Researcher: The target is the bacterial FAD assembly factor SdhE: MDRAEYERLRWRCIRRGLLELDLTLTKFLDQEFDKLTEPEVEAFKKLAELEDWDFLGLIVGGKELSDPHEAAVLAKLRKC

The starting design is an antibody Fv: VH: QITLKESGPTLVKPTQTLTLTCTFSGFSLSTEWYQDSWIRQPPGKALEWLASISSRDSKSYNPSLKSRLTVTKDTSKNQVVLTMTNMDPVDTATYYCARSKFGGKMYWGQGTLVTVSS VL: DIQMTQSPSSLSTSVGDRVTITCRASQDILLFFAWYQQKPGKAPKLLIYDATSLQSGVASRFSGSGSGTDFTFTISSLQPEDVATYFCQQIKGHTFTFGQGTKLEIK

This is the structural model for those sequences.
């Protein structure tokens, strides 16, 4: 992912207006995003398209996603 | 345990405005994030979502009914209020309130039958 | 707007039979999905949440499977007390819709 694309993604993620989600995504983008594989980056982009309620609900809930790349990204988000 | 109770009129005349109140009681565990919803069911028919309001005052409405619906909440009274304008006999239904806790579980009230007739 | 197509609309079968009900979502809803049982004059009772998770106090003969767009509800061995209408629900986002229901009867 080039720098311009990353900065647009980051801006959309950290300014959603739901504080707990904004803080979690900021930490994830700072600490974990650069370690993702390409399939995991695409999985993160898909999860980030969720409405804030659904996305935060996945992060704080105990649900298991069936897609292995989405599950891996979710596990990292839950640590943030 | 969370308990939900719908209250309001059981009979409404055509064109009148329906106001329903959902009162929540019980120990609220662990999360400050929830969404309260109104759902109705005409006799013998499917459930139909009407409106929702989150703990952060985000509101959502069924697009086919949006012009007729208003949802508000009063946190100090532990209440959510639905207003539905221009009632018609086809709006006769059991009206439920429900709360979705963070993580997807939904808790339902017992429902209240509202009849719309002359 | 997400549409839920539930089938069949009615089903008549015998005690002990396996029952299968399906719902299809018009778009990917991941696991934001639930199954309910409703008896006449009663509020819907949650059976399965998150597509596959059994609600506490619900009998183990009930199960759910699927994710994304195709979801299946199963009763492994029908019991007389299972006569009811069953509904699916999508809960993705702040809007949600219900299937039309499946009326389950015993022959």
């Amino acid at each position: 992912m080039d720098r311009a694309e990353y900065e647009r993604l980051r801006w959309r993620c950290i300014r959603r207006g739901l504080l707990e989600l904004d803080l979690t995504l900021t930490k994830f983008l700072d600490q974990e995003f650069d370690k993702l594989t390409e399939p995991e980056v695409e999985a993160f982009k898909k999860l980030a398209e969720l409405e804030d309620w659904d996305f935060l609900g996945l992060i704080v809930g105990g649900k298991e996603l069936s897609d292995p790349h989405e599950a891996a990204v979710l596990a990292k988000l839950r640590k943030c | 345990q969370i308990t939900l109770k719908e209250s309001g009129p059981t009979l409404v005349k055509p064109t009148q405005t329906l106001t329903l109140t959902c009162t929540f009681s019980g120990f609220s565990l662990s999360t400050e994030w929830y969404q309260d919803s109104w759902i109705r069911q005409p006799p013998g028919k499917a459930l139909e979502w009407l409106a929702s309001i989150s703990s952060r005052d985000s509101k959502s409405y069924n697009p086919s009914l949006k012009s007729r619906l208003t949802v508000t909440k009063d946190t100090s009274k532990n209440q959510v209020v639905l207003t539905m304008t221009n009632m018609d006999p086809v709006d006769t239904a059991t009206y439920y309130c429900a709360r979705s806790k963070f993580g997807g579980k939904m808790y339902w009230g017992q429902g209240t039958l509202v009849t719309v007739s002359s | 707007d997400i549409q839920m197509t539930q089938s069949p609309s009615s089903l008549s079968t015998s005690v002990g039979d396996r029952v299968t009900i399906t719902c299809r979502a018009s778009q990917d809803i991941l696991l934001f999905f639930a199954w309910y049982q409703q008896k006449p004059g009663k509020a819907p009772k949650l059976l399965i949440y998150d597509a596959t998770s059994l609600q506490s106090g619900v009998a183990s003969r009930f199960s759910g499977s699927g994710s994304g767009t195709d979801f299946t509800f199963t009763i492994s061995s029908l019991q007389p007390e299972d006569v009811a209408t069953y509904f699916c629900q999508q809960i993705k986002g702040h809007t949600f819709t219900f299937g039309q229901g499946t009326k389950l009867e015993i022959k």

How does it sit on the target?

Modeller: It has no reliable predicted placement. All structures and binding outcomes here are computed rather than measured. Numbering runs sequentially along the binder's heavy chain (HC) and light chain (LC).

Researcher: Judge HC Q35M, in CDR-H1: does binding drop?

Modeller: No, predicted binding climbs sharply. The Fv now settles into a defined pose, with HC Met35 against Trp53 on a target helix. A flexible, nonpolar side chain probably suits that indole ring better than glutamine's polar amide. This becomes the working design.

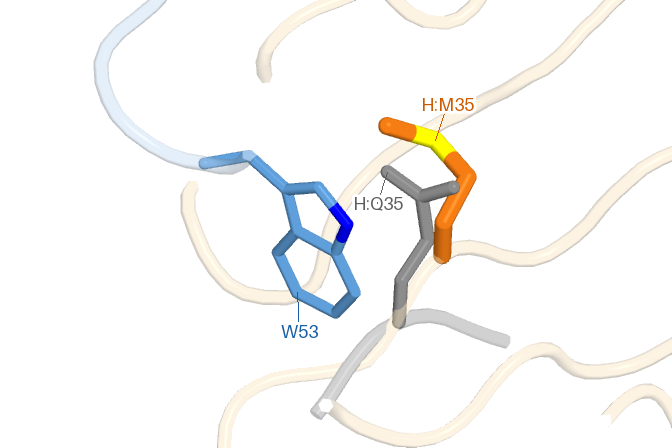
HC Q35M beside target Trp53, with the old side chain gray, the new one orange and target residues blue. The close-ups each come from a single predicted structure, whose polar contacts are dashed; the discussion ignores those that don't recur across predictions.

Researcher: What does LC D28A do to the strength of the complex?

Modeller: It is predicted to weaken it greatly. In CDR-L1, Asp28 forms a salt bridge with target Lys46. Alanine cannot pair with that charge, which may be why the pose becomes uncertain. The aspartate stays.

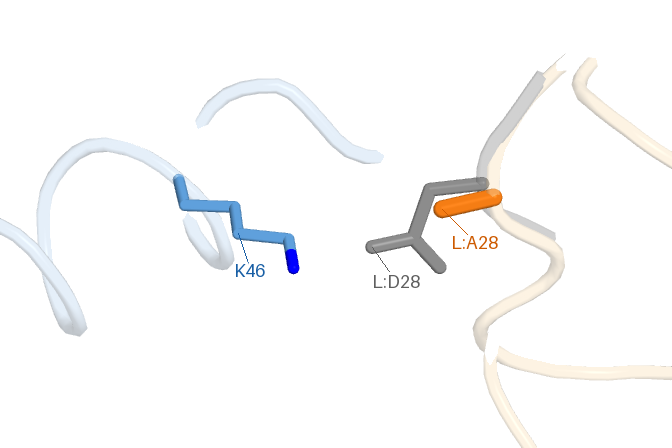
LC D28A overlaid on the earlier pose, near target Lys46.

Researcher: Is LC F32N expected to keep, gain or lose binding?

Modeller: It is likely to lose a great deal. This CDR-L1 phenylalanine rests against target Leu50, Asp54 and Leu58. Small, polar asparagine is presumably a poor partner for the two leucines, and the variant finds no clear placement.

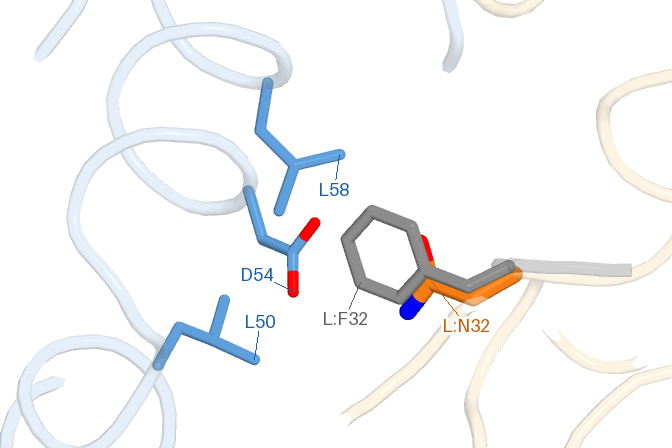
LC F32N overlaid on the earlier pose, with target Leu50, Asp54 and Leu58.

Researcher: In what direction, if any, would LC T52R move binding?

Modeller: Downward, in the prediction. Thr52 in CDR-L2 has no consistent contact, and arginine only grazes Glu64 and Ser66 in a target loop. No salt bridge appears despite the nearby acid, but the contacts don't explain the decline.

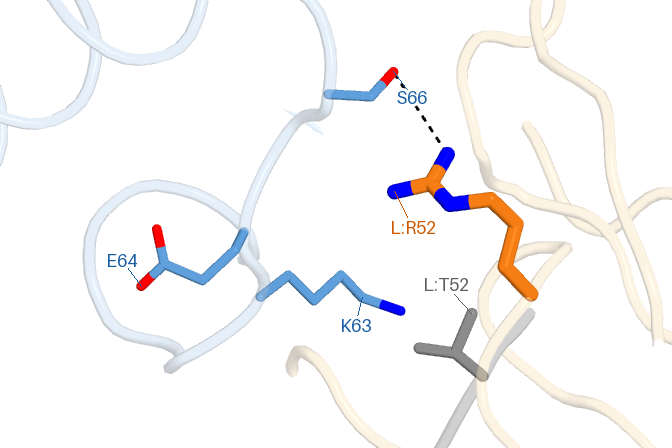
LC T52R near target Lys63, Glu64 and Ser66.

Researcher: How does binding shift, if at all, with LC L31I?

Modeller: Modelled binding shifts steeply downward. Leu31 in CDR-L1 lies against Lys63 and Leu65 of that same target loop, whereas isoleucine leaves the pose unresolved. The two are similar in size and hydrophobicity, so branching next to the backbone probably spoils the fit.

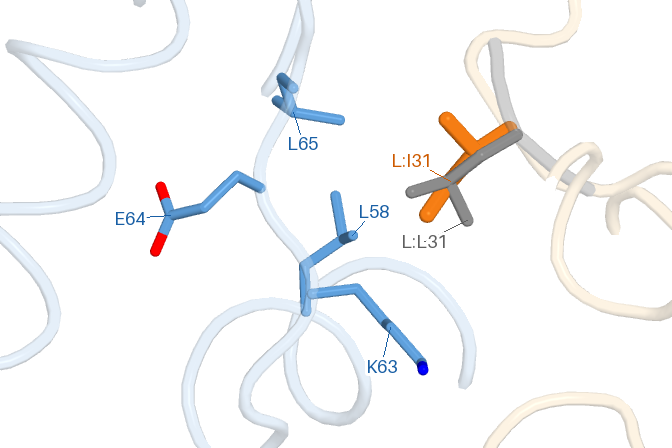
LC L31I among target Leu58, Lys63, Glu64 and Leu65.

Researcher: Evaluate LC F32W against the working design.

Modeller: It probably underperforms by a wide margin. Phenylalanine's fit against target Leu50, Asp54 and Leu58 gives way to an uncertain placement. Tryptophan is still aromatic, but bulkier. Taken with the asparagine trial, this suggests a need for both nonpolar character and a particular size, so LC Phe32 stays.

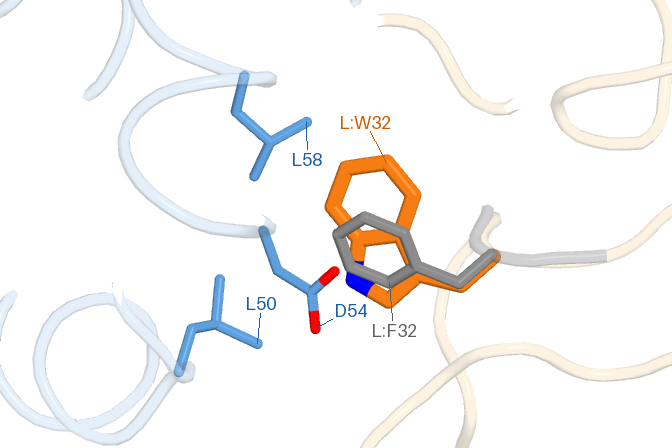
LC F32W overlaid on the earlier pose, with target Leu50, Asp54 and Leu58.

Researcher: Judge HC Y34M: does binding drop?

Modeller: Yes, predicted binding drops heavily. Tyr34 in CDR-H1 only brushes target Trp53, yet with methionine there is no dependable pose. So light a contact hardly accounts for that. The ring may instead support the shape of its own loop.

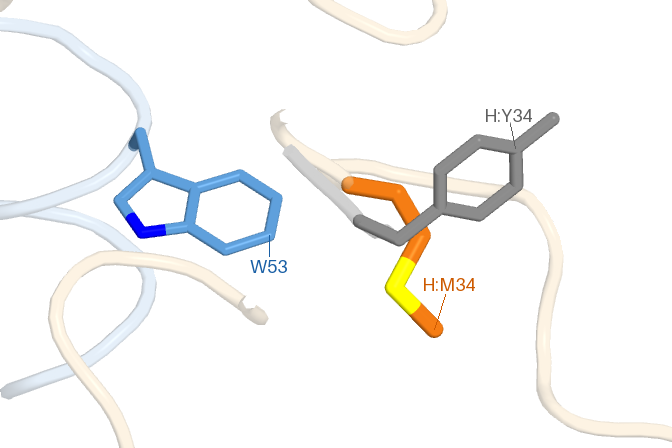
HC Y34M overlaid on the earlier pose, beside target Trp53.

Researcher: What does LC S53Y do to the strength of the complex?

Modeller: Nothing notable is predicted. Ser53 in CDR-L2 makes no lasting contact, while tyrosine leans on target Lys63 and hydrogen-bonds to the backbone of target Glu64. The cost of stripping water from those groups may cancel the benefit. The working design keeps serine.

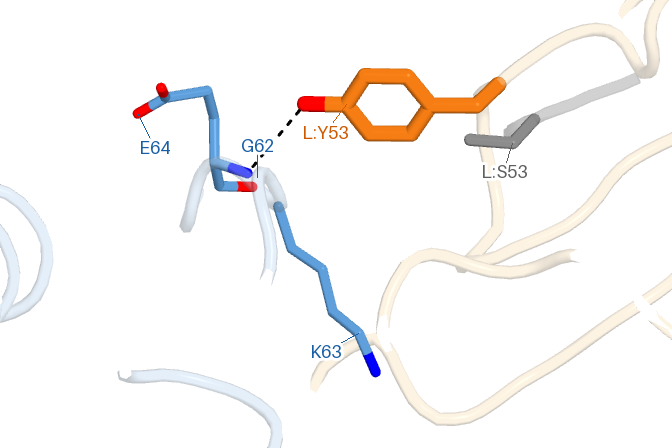
LC S53Y with target Gly62, Lys63 and Glu64.

Researcher: Should LC I91L keep, gain or lose binding?

Modeller: It is likely to gain. At this CDR-L3 position, both side chains only skim target Asp54, so the contacts leave the gain unexplained. Moving the branch away from the backbone might ease packing within the Fv. LC Leu91 joins HC Met35 in the working design.

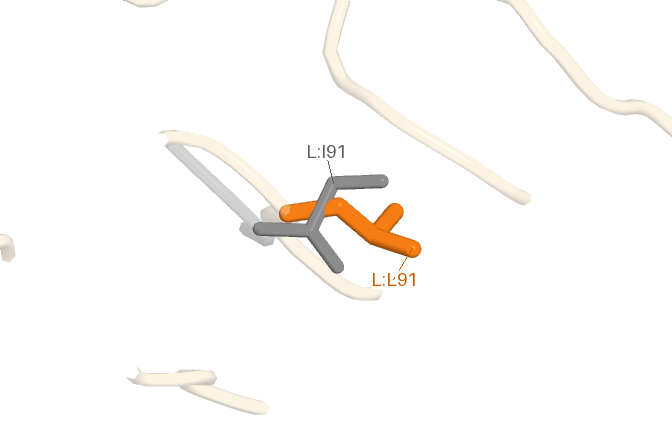
LC I91L, with no target residue close enough to be drawn.

Researcher: Which way, if any, would LC D50G move binding?

Modeller: Far downward, as modelled. Asp50 in CDR-L2 sits against target Lys63, and with glycine the placement becomes unreliable. Removing an acidic side chain beside a lysine could be responsible, as could a looser backbone. The aspartate is retained.

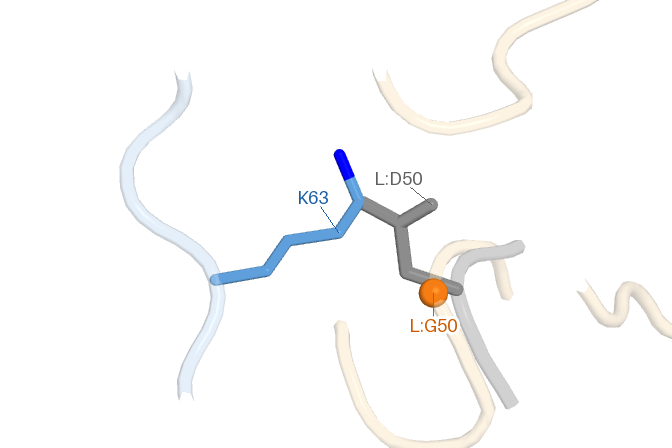
LC D50G beside target Lys63.

Researcher: How does binding shift, if at all, with HC F102R?

Modeller: It is expected to shift sharply downward. Phe102 in CDR-H3 covers target Trp53, Leu56, Gly57 and Val60, a largely nonpolar helix face. With arginine, no clear pose emerges, plausibly because burying a charge there is costly.

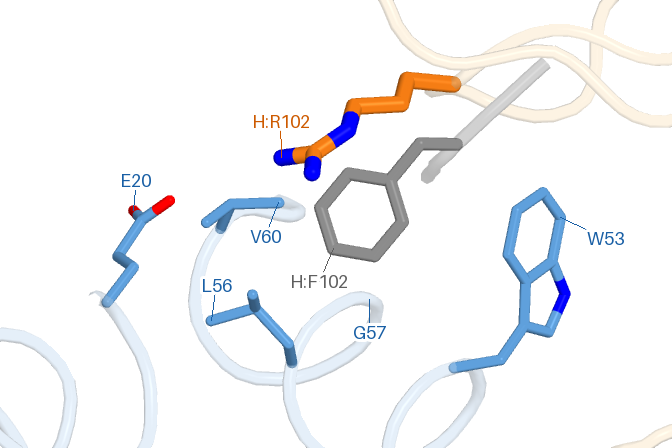
HC F102R overlaid on the earlier pose, with target Glu20, Trp53, Leu56, Gly57 and Val60.

Researcher: Evaluate HC S100L against the working design.

Modeller: It probably falls far short. Ser100 in CDR-H3 just reaches target Trp53. Leucine presses against that ring more fully, but HC Trp33 loses its contact with target Asp52. The extra bulk may push neighbouring parts of the interface out of register, and serine stays.

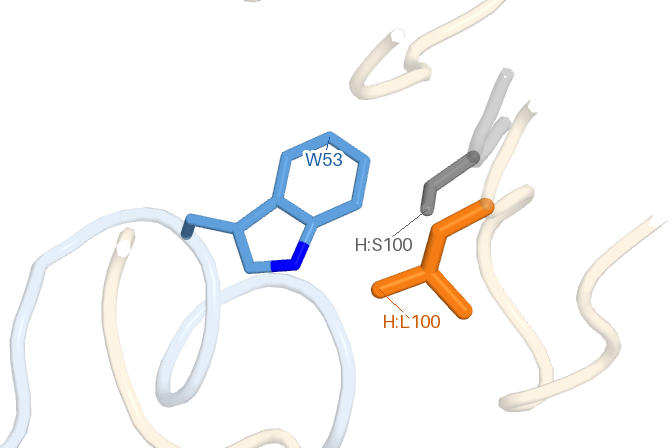
HC S100L beside target Trp53.

Researcher: Judge HC W33I: does binding drop?

Modeller: Yes, the computed drop is large. Trp33 in CDR-H1 spans target Leu18, Asp52 and Trp53. Isoleucine keeps Leu18 and Trp53 but trades Asp52 for Leu56, while LC Phe32 comes away from target Leu50. The broad indole may help seat both chains in a way a small aliphatic group cannot.

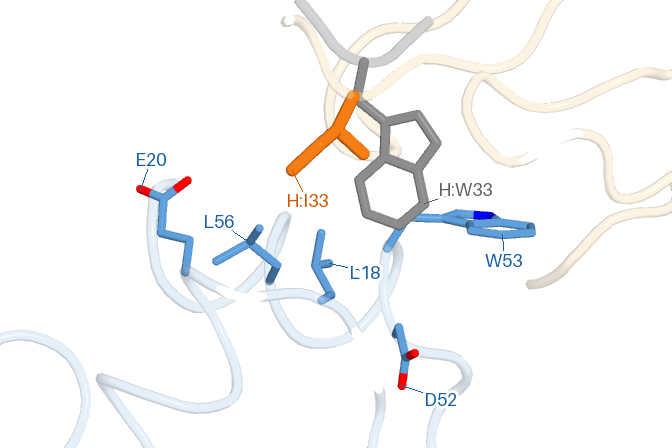
HC W33I among target Leu18, Glu20, Asp52, Trp53 and Leu56.

Researcher: What does HC F102V do to the strength of the complex?

Modeller: It is predicted to strengthen it. Valine keeps phenylalanine's contacts with target Trp53 and Leu56 and gives up Gly57 and Val60. Meanwhile, LC Leu31 gains target Glu64 and LC Phe32 gains target Lys63. A smaller side chain that, unlike arginine, remains nonpolar may let the LC settle against the target loop. The working design takes this substitution.

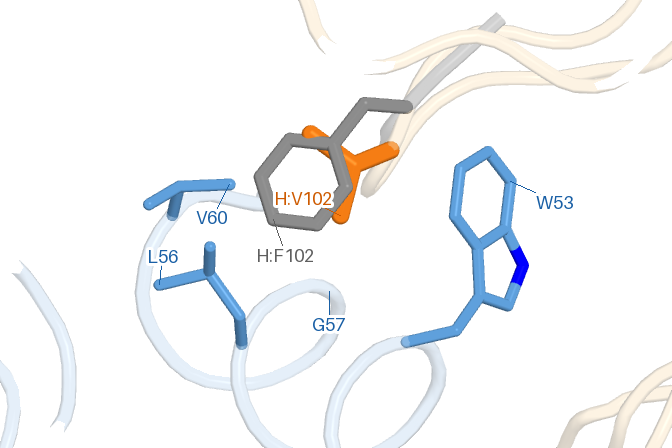
HC F102V with target Trp53, Leu56, Gly57 and Val60.

Researcher: Is HC M35W expected to keep, gain or lose binding?

Modeller: It is likely to lose heavily. Tryptophan meets target Trp53 as methionine does, but the surroundings rearrange. HC Ser54 picks up target Trp53, LC Leu31 reaches target Leu58, and LC Thr52 hydrogen-bonds to target Lys63. In exchange, HC Trp33, LC Leu31 and LC Phe32 lose target Asp52, Glu64 and Lys63, respectively. The large ring probably forces a poorer seating, so methionine stays.

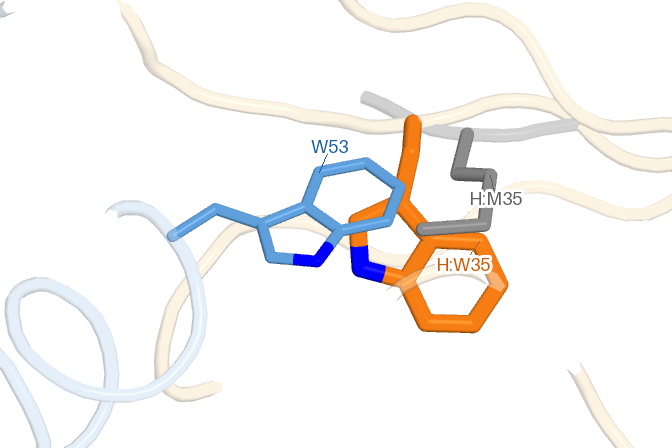
HC M35W beside target Trp53.

Researcher: Which design ranks best overall?

Modeller: The one carrying HC Q35M, HC F102V and LC I91L. It has a well-defined modelled interface and is predicted to bind far better than the start.

Its sequence is: VH: QITLKESGPTLVKPTQTLTLTCTFSGFSLSTEWYMDSWIRQPPGKALEWLASISSRDSKSYNPSLKSRLTVTKDTSKNQVVLTMTNMDPVDTATYYCARSKVGGKMYWGQGTLVTVSS VL: DIQMTQSPSSLSTSVGDRVTITCRASQDILLFFAWYQQKPGKAPKLLIYDATSLQSGVASRFSGSGSGTDFTFTISSLQPEDVATYFCQQLKGHTFTFGQGTKLEIK

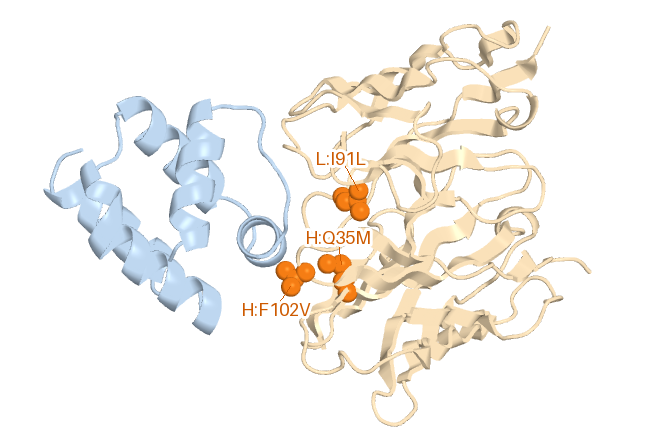
The whole final complex, with the target pale blue, the binder pale orange and the side chains that differ from the start as orange spheres.

Researcher: What does this target want from a binder?

Modeller: The predictions favor nonpolar side chains of well-matched size around target Trp53: a broad tryptophan at HC 33, a flexible methionine at HC 35 and a compact valine at HC 102. Nearby, they prefer tyrosine at HC 34 and a small serine at HC 100.

On the LC, they favor Asp28 and Asp50, which form salt bridges with target Lys46 and Lys63 in the final model. They also favor LC Leu31 against target Glu64 and Leu65, LC Phe32 against target Asp54, Leu58 and Lys63, and leucine at LC 91. Hydrogen bonds from LC Ser67, Gly93 and His94 to target Ser66, Asp54 and Glu51 appear too, as does LC Leu30 against target Leu50, but no trial tests them.

The predictions argue against removing those aspartates, putting arginine on the nonpolar helix face, crowding target Trp53, or reshaping LC Leu31 and Phe32. Added contacts alone do not ensure better predicted binding, so weigh each substitution by its effect on the whole interface.